Nanobody substitutions at the surface of an ester cyclase

The target is an ester cyclase with this sequence: MELMQTLDDAWNAQDIDTFNSRHHEDVVVRWPGKPETHGQHNHEAEARDFFKAFPDQRLGNRPYKVLFASGDWTCSIARFTGTMTGPMTGPDGNEIPPTGKSFDVDFCTVARWVDGKIAEENLFYDLTTFMKQIGLA

Its site combines loops and short strands with hydrophobic side chains from nearby helices. The binder is a nanobody, numbered sequentially along its chain, that starts as: QVQLVESGGGLVQAGGSLRLSCAASGSTSSIIGVGWYRQAPGKQRELVATILVFGFIIYADSVKGRFTISRDNAKNTVYLQMNSLKPEDTAVYYCRHLLYRSGENEDYWGQGTQVTVSS

The two are predicted to dock like this:
């Protein structure tokens, strides 16, 4: 559980090197409603895209709303916030200008750890609410 | 101005398949959502499938596993592959493009294409 705590500290600091080091090179990341992300570098690209659009994003990990472990698995729920002050790439490859609007949702992470690194990760949040809050719905 | 033209509707037996197409023309910068809605007689227009930012896709629960939305960016065309069609899928299907520019959402709709699924 300390590993999950410090992973999200790295996310909040936007410390890409530490963030990547906590994932296996061949990590599988599952997002509801889109194809699985395979590999540490592809997951890094997702993080960089998100940080570009939401430079002030934060996960509430001290404390989490929920944090527990069972065997090699951890499950967390955190308050996730940010404001769209940067651009975002749309479905057609063109940039969407910042809306200046903020999101505030619960974010759930279910991860399997192998040798101190995430081998697979399942990420859940209310996408419809998120899109509405940031003014893109 | 954005213009949307749907095609591919028609009459099909239950269990059959159709592929809808929506070609977009005009000024299509800053697209934030592309998708399909449907309206059955006497009912409100409802979401079927939409492609959003970050590559996310939302399907209505009633079509998950049967319908697949996709986009060809070079042709500026969005598709809806409809498999295992049911009589409940009978409706006019509308293409929708949602754009964000000049601080406002801009909402564009096609004229619609009829899909009729016989039992």
């Amino acid at each position: 559980m300390e590993l999950m705590q410090t992973l999200d500290d790295a996310w909040n600091a936007q410390d890409i090197d530490t963030f990547n080091s906590r994932h296996h090179e061949d990590v599988v990341v599952r997002w509801p409603g889109k194809p699985e992300t395979h590999g540490q570098h592809n997951h890094e690209a997702e993080a960089r895209d998100f940080f570009k659009a939401f430079p002030d994003q934060r996960l509430g990990n001290r404390p989490y709303k929920v944090l527990f472990a069972s065997g090699d698995w951890t499950c967390s729920i955190a308050r996730f916030t940010g404001t769209m002050t940067g651009p975002m790439t749309g479905p057609d490859g063109n940039e969407i200008p910042p809306t200046g609007k903020s999101f505030d949702v619960d974010f759930c992470t279910v991860a399997r750890w192998v040798d101190g690194k995430i081998a697979e990760e399942n990420l859940f949040y209310d996408l419809t609410t998120f899109m509405k809050q940031i003014g893109l719905a | 101005q954005v213009q949307l033209v749907e095609s591919g509707g028609g009459l099909v037996q239950a269990g059959g398949s159709l592929r809808l197409s929506c070609a977009a023309s005009g000024s299509t910068s800053s697209i934030i959502g592309v998708g399909w809605y449907r309206q059955a007689p006497g009912k409100q227009r409802e979401l079927v499938a939409t492609i959003l930012v970050f590559g996310f896709i939302i399907y209505a629960d009633s079509v998950k596993g049967r319908f697949t939305i996709s986009r060809d960016n070079a042709k500026n065309t969005v598709y809806l592959q409809m498999n295992s069609l049911k009589p409940e899928d009978t409706a006019v299907y509308y293409c929708r493009h949602l754009l964000y520019r000049s601080g406002e959402n801009e909402d564009y709709w096609g004229q619609g294409t009829q899909v009729t699924v016989s039992s």

All structures and binding effects here are computed, and none has been checked by experiment. Each trial modifies the baseline, meaning the best design so far. Substitutions are always in the binder.

1. Ile57Tyr+Leu98Met changes a CDR2 residue whose backbone hydrogen-bonds to target Gly33 and a CDR3 residue resting against target Ala137. The pair is predicted to preserve affinity, so the baseline stays. Tyr57 keeps the backbone bond and reaches target Pro35, but Met98 finds no lasting partner and binder Ile58 leaves target Leu127. Gains and losses may cancel.

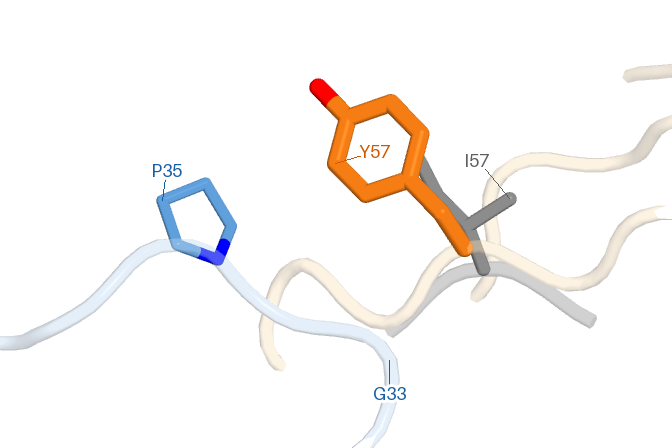
Ile57Tyr near target Gly33 and Pro35, with the old side chain gray, the new one orange and target residues blue. Throughout, dashed lines are the polar contacts of just the one model drawn; the text goes by what most predictions agree on, which may be fewer bonds.

2. Tyr100Trp replaces the CDR3 ring lying against target Ile96, Pro97, Thr99 and Leu136. All told, the variant is expected to bind far more weakly and is dropped. It cannot be placed reliably on the target, perhaps because the indole is too large for this spot.

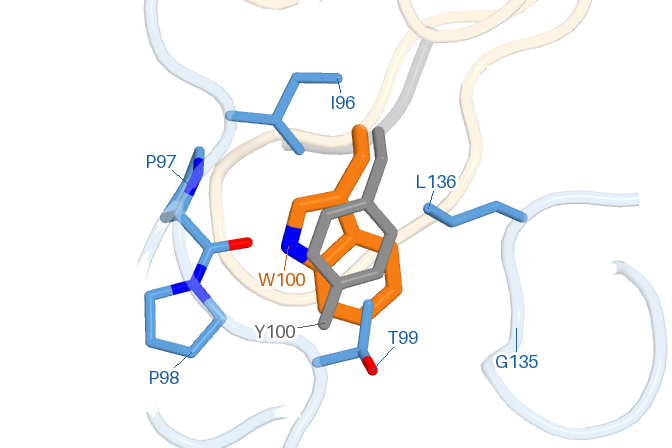
Tyr100Trp with target Ile96, Pro97, Thr99 and Leu136.

3. Phe54Met alters a CDR2 residue that contacts the target's Phe50, Phe54, Met88 and Phe130 and hydrogen-bonds through its backbone to Lys34. Given this substitution, the binder is predicted to bind no differently, and the baseline stands. Met54 retains target Phe50 and Met88 and bonds to the Thr89 backbone instead, while neighboring contacts rearrange. A flexible hydrophobic chain apparently can substitute for the ring.

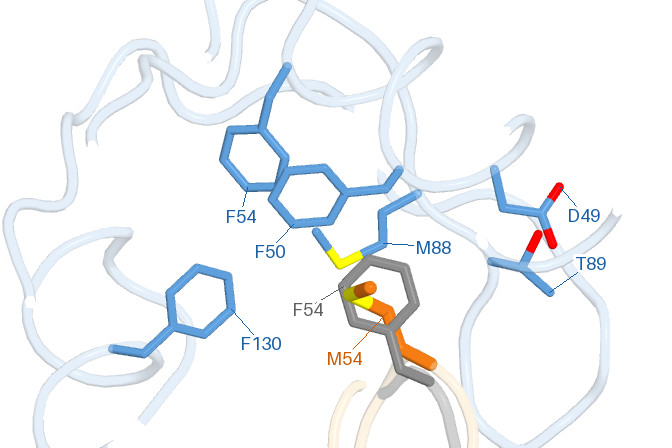
Phe54Met among target Phe50, Phe54, Met88, Thr89 and Phe130.

4. Phe56Asp swaps the CDR2 ring nestled among target Trp31, Pro32, Lys34, Tyr125 and Leu127. Predicted association is strongly disfavored relative to the baseline, which is kept. No dependable binding arrangement emerges. A short carboxylate probably cannot replace the ring's broad contact surface, even with a lysine nearby.

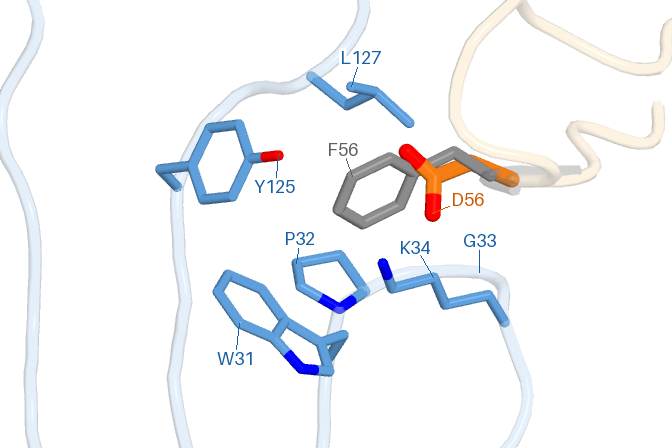
Phe56Asp with target Trp31, Pro32, Lys34, Tyr125 and Leu127.

5. Ser30Thr+Leu98Ile changes a CDR1 serine grazing target Glu95 and Pro97, along with the leucine against target Ala137. Computed binding comes out weaker, and neither is kept. The complex is too uncertain to read contacts from. Both substitutions add branching next to the backbone, but their effects cannot be separated.

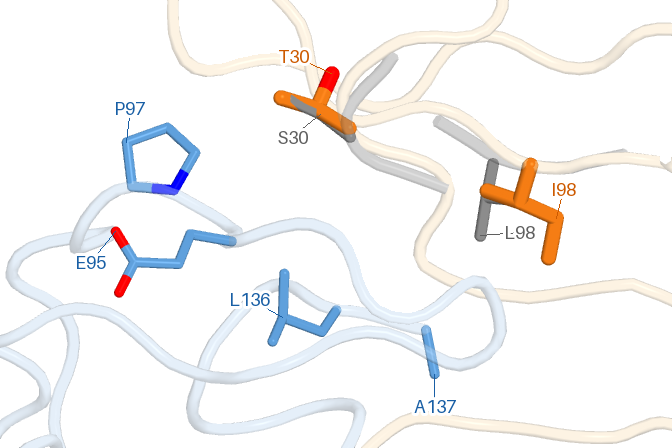
Ser30Thr+Leu98Ile near target Glu95, Pro97, Leu136 and Ala137.

6. Phe56Tyr adds a hydroxyl to the ring beside target Trp31, Pro32, Lys34, Tyr125 and Leu127. It is predicted to enhance affinity and becomes the baseline. Tyr56 contacts target Gly33, Lys34, Tyr125 and Leu127 and hydrogen-bonds to Tyr125. Keeping the ring while gaining that bond plausibly outweighs the lost contacts, which include binder Leu52 and Ile58 with target Leu127.

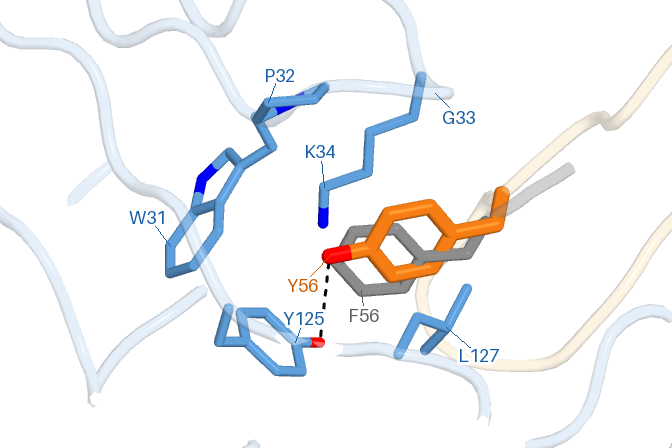
Phe56Tyr with target Gly33, Lys34, Tyr125 and Leu127.

7. Val53Thr+Tyr100Phe puts a hydroxyl on the CDR2 residue against target Met88 and Met131 and removes one from the ring on the target's Ile96 and Leu136 patch. Overall, modeled binding is much weaker, so the pair is discarded. There is no trustworthy placement. Burying a polar group against methionines could be costly, though this trial cannot assign blame.

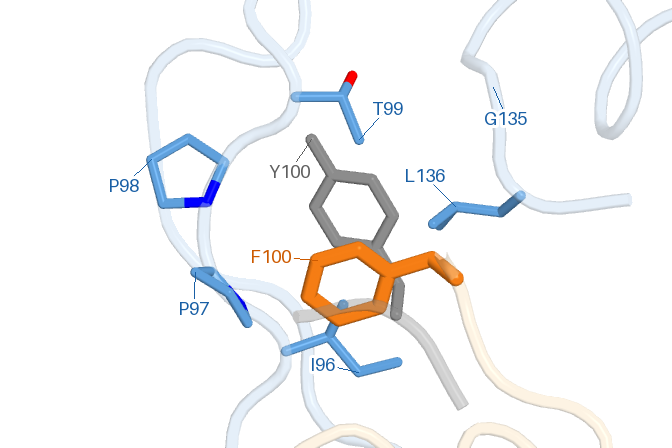
Tyr100Phe laid onto the earlier design's pose, near target Ile96, Pro97, Thr99 and Leu136.

8. Ile31Leu+Ile32Val reshapes CDR1, where residue 31 meets target Pro91 and Asp92 and residue 32 meets target Ile96 and Leu136. With these, the nanobody is predicted to bind better, and both are carried forward. Each keeps its partners, and binder Ile58 gains target Gly33. A subtly better fit is possible, but the contacts single out neither substitution.

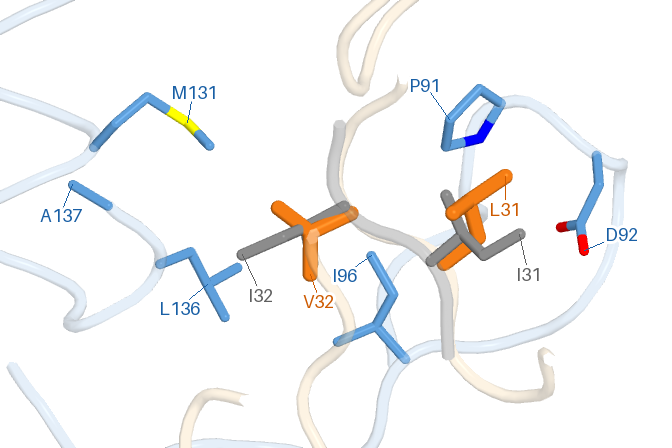
Ile31Leu+Ile32Val with target Pro91, Asp92, Ile96 and Leu136.

9. Tyr100Glu puts a charge where the ring covers target Ile96, Pro97, Thr99 and Leu136. Association is predicted to be less favorable, and Tyr100 stays. Glu100 loses target Pro97, binder Leu98 leaves target Ala137, and binder Asn105 loses its hydrogen bond to the target Gly135 backbone. The ring seems to help seat the rest of CDR3.

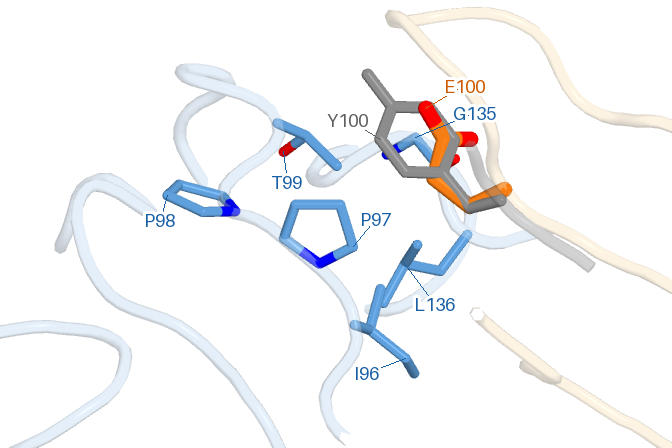
Tyr100Glu with target Ile96, Pro97, Thr99, Gly135 and Leu136.

10. Gly33Glu+Tyr100Phe changes a CDR1 glycine skimming target Pro91, plus the ring on that same target patch. Modeled binding comes out about equal, leaving the baseline unchanged. Glu33 stays marginal and Phe100 retains all the tyrosine's partners. The hydroxyl looks dispensable, which casts suspicion on Val53Thr in trial 7, although the backgrounds differ.

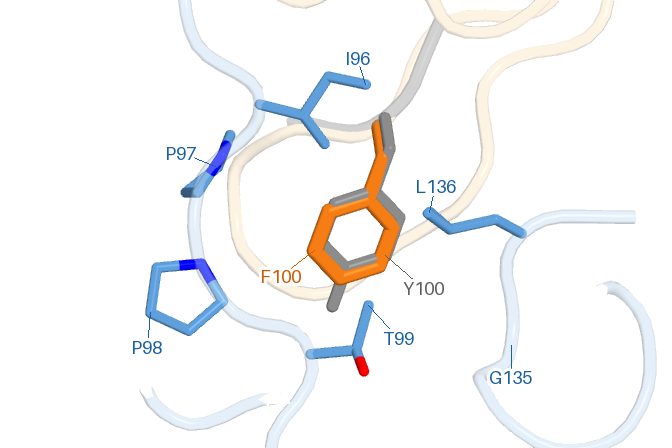
Tyr100Phe with target Ile96, Pro97, Thr99 and Leu136.

11. Leu31Phe+Ile51Lys alters the leucine against target Pro91 and Asp92 and a CDR2 isoleucine now only brushing Pro91. The pair is predicted to reduce affinity and is set aside. Phe31 adds contact and a backbone hydrogen bond with target Asn94, and Lys51 forms a salt bridge with target Asp92. However, binder Leu98 and Asn105 both lose target Ala137, so the local gains may come at CDR3's expense.

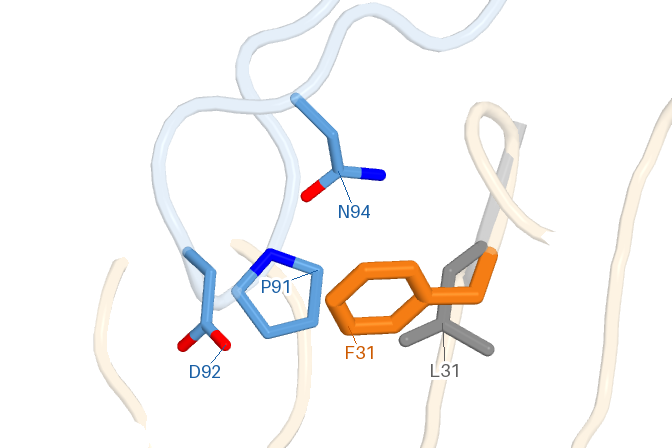
Leu31Phe near target Pro91, Asp92 and Asn94.

12. Val32Ile+Gly33Ser enlarges the valine touching target Ile96 and Leu136 and the glycine at the edge of target Pro91. On balance, the variant is expected to bind no differently and is not adopted. Ile32 keeps only Leu136, Ser33 remains peripheral, and binder Ile58 loses target Gly33. These small shifts appear to matter little.

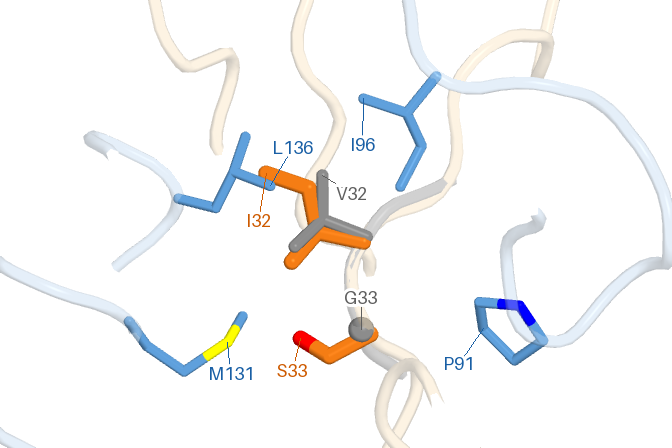
Val32Ile+Gly33Ser with target Pro91, Ile96 and Leu136.

13. Ser30Gly+Val53Pro changes the serine lightly touching target Glu95, Ile96 and Pro97 and the valine against target Met88 and Met131. The binder is predicted to bind better with this pair, which becomes the baseline. Both positions keep their partners, and binder Asn105 loses a hydrogen bond to the target Ala137 backbone, so contacts do not explain the gain. Proline might stiffen CDR2, or glycine might relax CDR1.

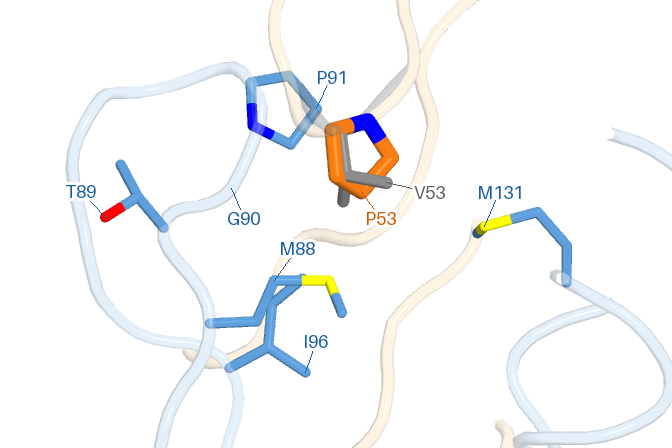
Val53Pro with target Met88, Pro91, Ile96 and Met131.

14. Ile58Thr shrinks the CDR2 side chain lying against target Gly33 and Leu127. Computed association is heavily disfavored, and Ile58 is retained. The variant has no reliable position on the target. A smaller, more polar residue may cover Leu127 poorly, though the penalty is surprising for a contact that some earlier variants do without.

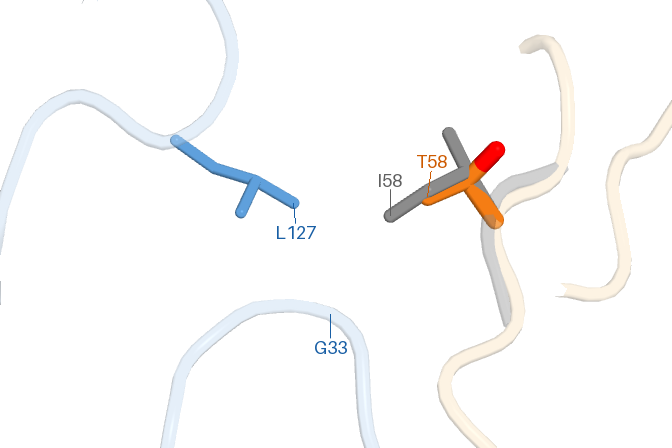
Ile58Thr laid onto the earlier design's pose, beside target Gly33 and Leu127.

15. Pro53Phe introduces a large ring where proline meets target Met88 and Met131. Predicted binding comes out about level, so proline stays. Phe53 also reaches target Leu127 and Phe130, and binder Leu52 gains target Met131. The pocket seems to accept nonpolar residues of varied size without rewarding extra bulk.

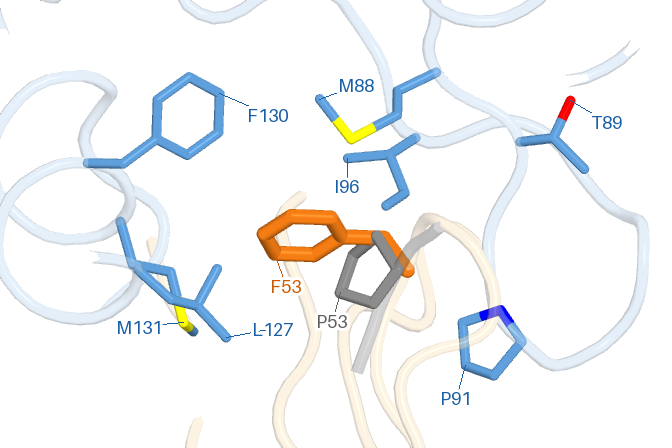
Pro53Phe among target Met88, Leu127, Phe130 and Met131.

16. Leu31Ala+Phe54Pro changes the leucine on target Pro91 and Asp92 and the phenylalanine against target Phe50, Met88 and Phe130. The pair is predicted to reduce affinity sharply and is dropped. No convincing complex forms in the model. Both remove hydrophobic surface, and proline could disturb the backbone bond to target Lys34, so either may be responsible.

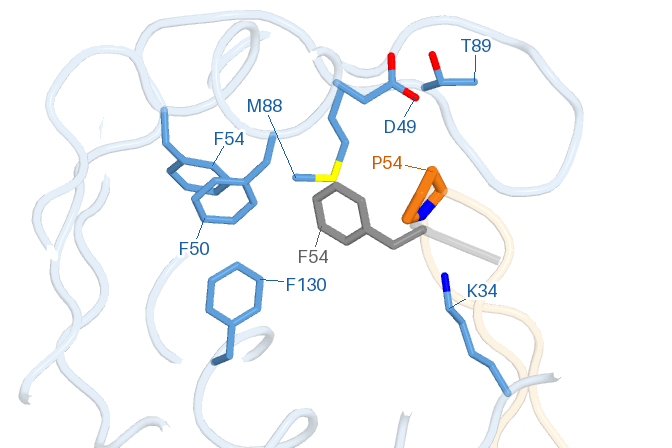
Phe54Pro with target Lys34, Phe50, Met88 and Phe130.

17. Thr28His+Tyr100Asn replaces a CDR1 threonine just grazing target Asp92 and the ring over target Ile96, Pro97, Thr99 and Leu136. Taken together, expected binding is far weaker, and the baseline holds. His28 makes no stable contact, Asn100 keeps only Leu136, and binder Leu98 loses target Ala137. Losing the ring is the likelier cause given trial 9, but it is not isolated here.

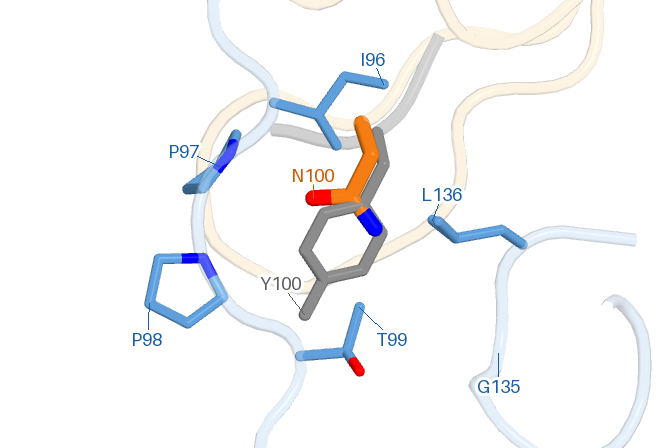
Tyr100Asn with target Ile96, Pro97, Thr99 and Leu136.

18. Ile57Leu changes the residue whose backbone pairs with target Gly33. The binder is expected to bind about as well with it, and Ile57 remains. The hydrogen bond persists, as it does with tyrosine, suggesting that this position works mainly through its backbone.

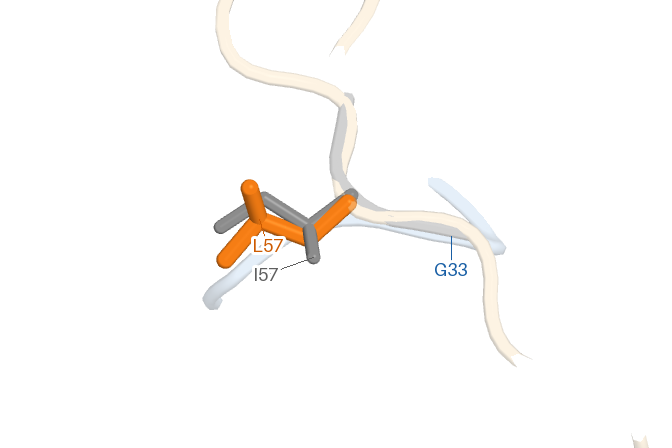
Ile57Leu beside target Gly33.

The best design is the baseline from trial 13, carrying Ser30Gly+Ile31Leu+Ile32Val+Val53Pro+Phe56Tyr. It is predicted to bind far better than the start, with a confidently modeled interface. Its sequence is: QVQLVESGGGLVQAGGSLRLSCAASGSTSGLVGVGWYRQAPGKQRELVATILPFGYIIYADSVKGRFTISRDNAKNTVYLQMNSLKPEDTAVYYCRHLLYRSGENEDYWGQGTQVTVSS

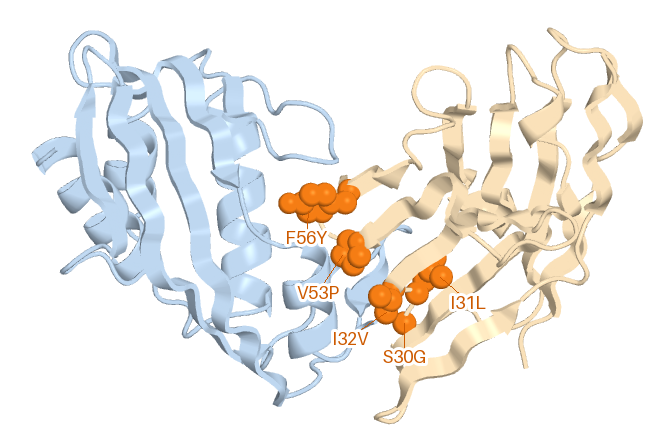
The final complex, with the target pale blue, the binder pale orange and side chains that differ from the start as orange spheres.

The predictions favor a mostly hydrophobic interface centered on CDR2. Binder position 53 suits a nonpolar residue against target Met88 and Met131, and 54 suits phenylalanine or methionine against target Phe50 and Met88. Position 56 does best with tyrosine, hydrogen-bonded to target Tyr125. Position 57 supplies a backbone bond to target Gly33, while 58 favors isoleucine over threonine beside target Leu127.

On the flanks, the models favor aliphatic residues at binder positions 31 and 32, against target Pro91 and Ile96 respectively, and leucine at 98 against target Ala137. Position 100 suits tyrosine or phenylalanine on the target patch formed by Ile96, Pro97, Thr99 and Leu136. The predictions argue against acidic residues at 56 or 100, tryptophan at 100 and, less certainly, small polar residues at 53 or 100 and proline at 54. Extra contacts alone, even a salt bridge, do not ensure better predicted binding.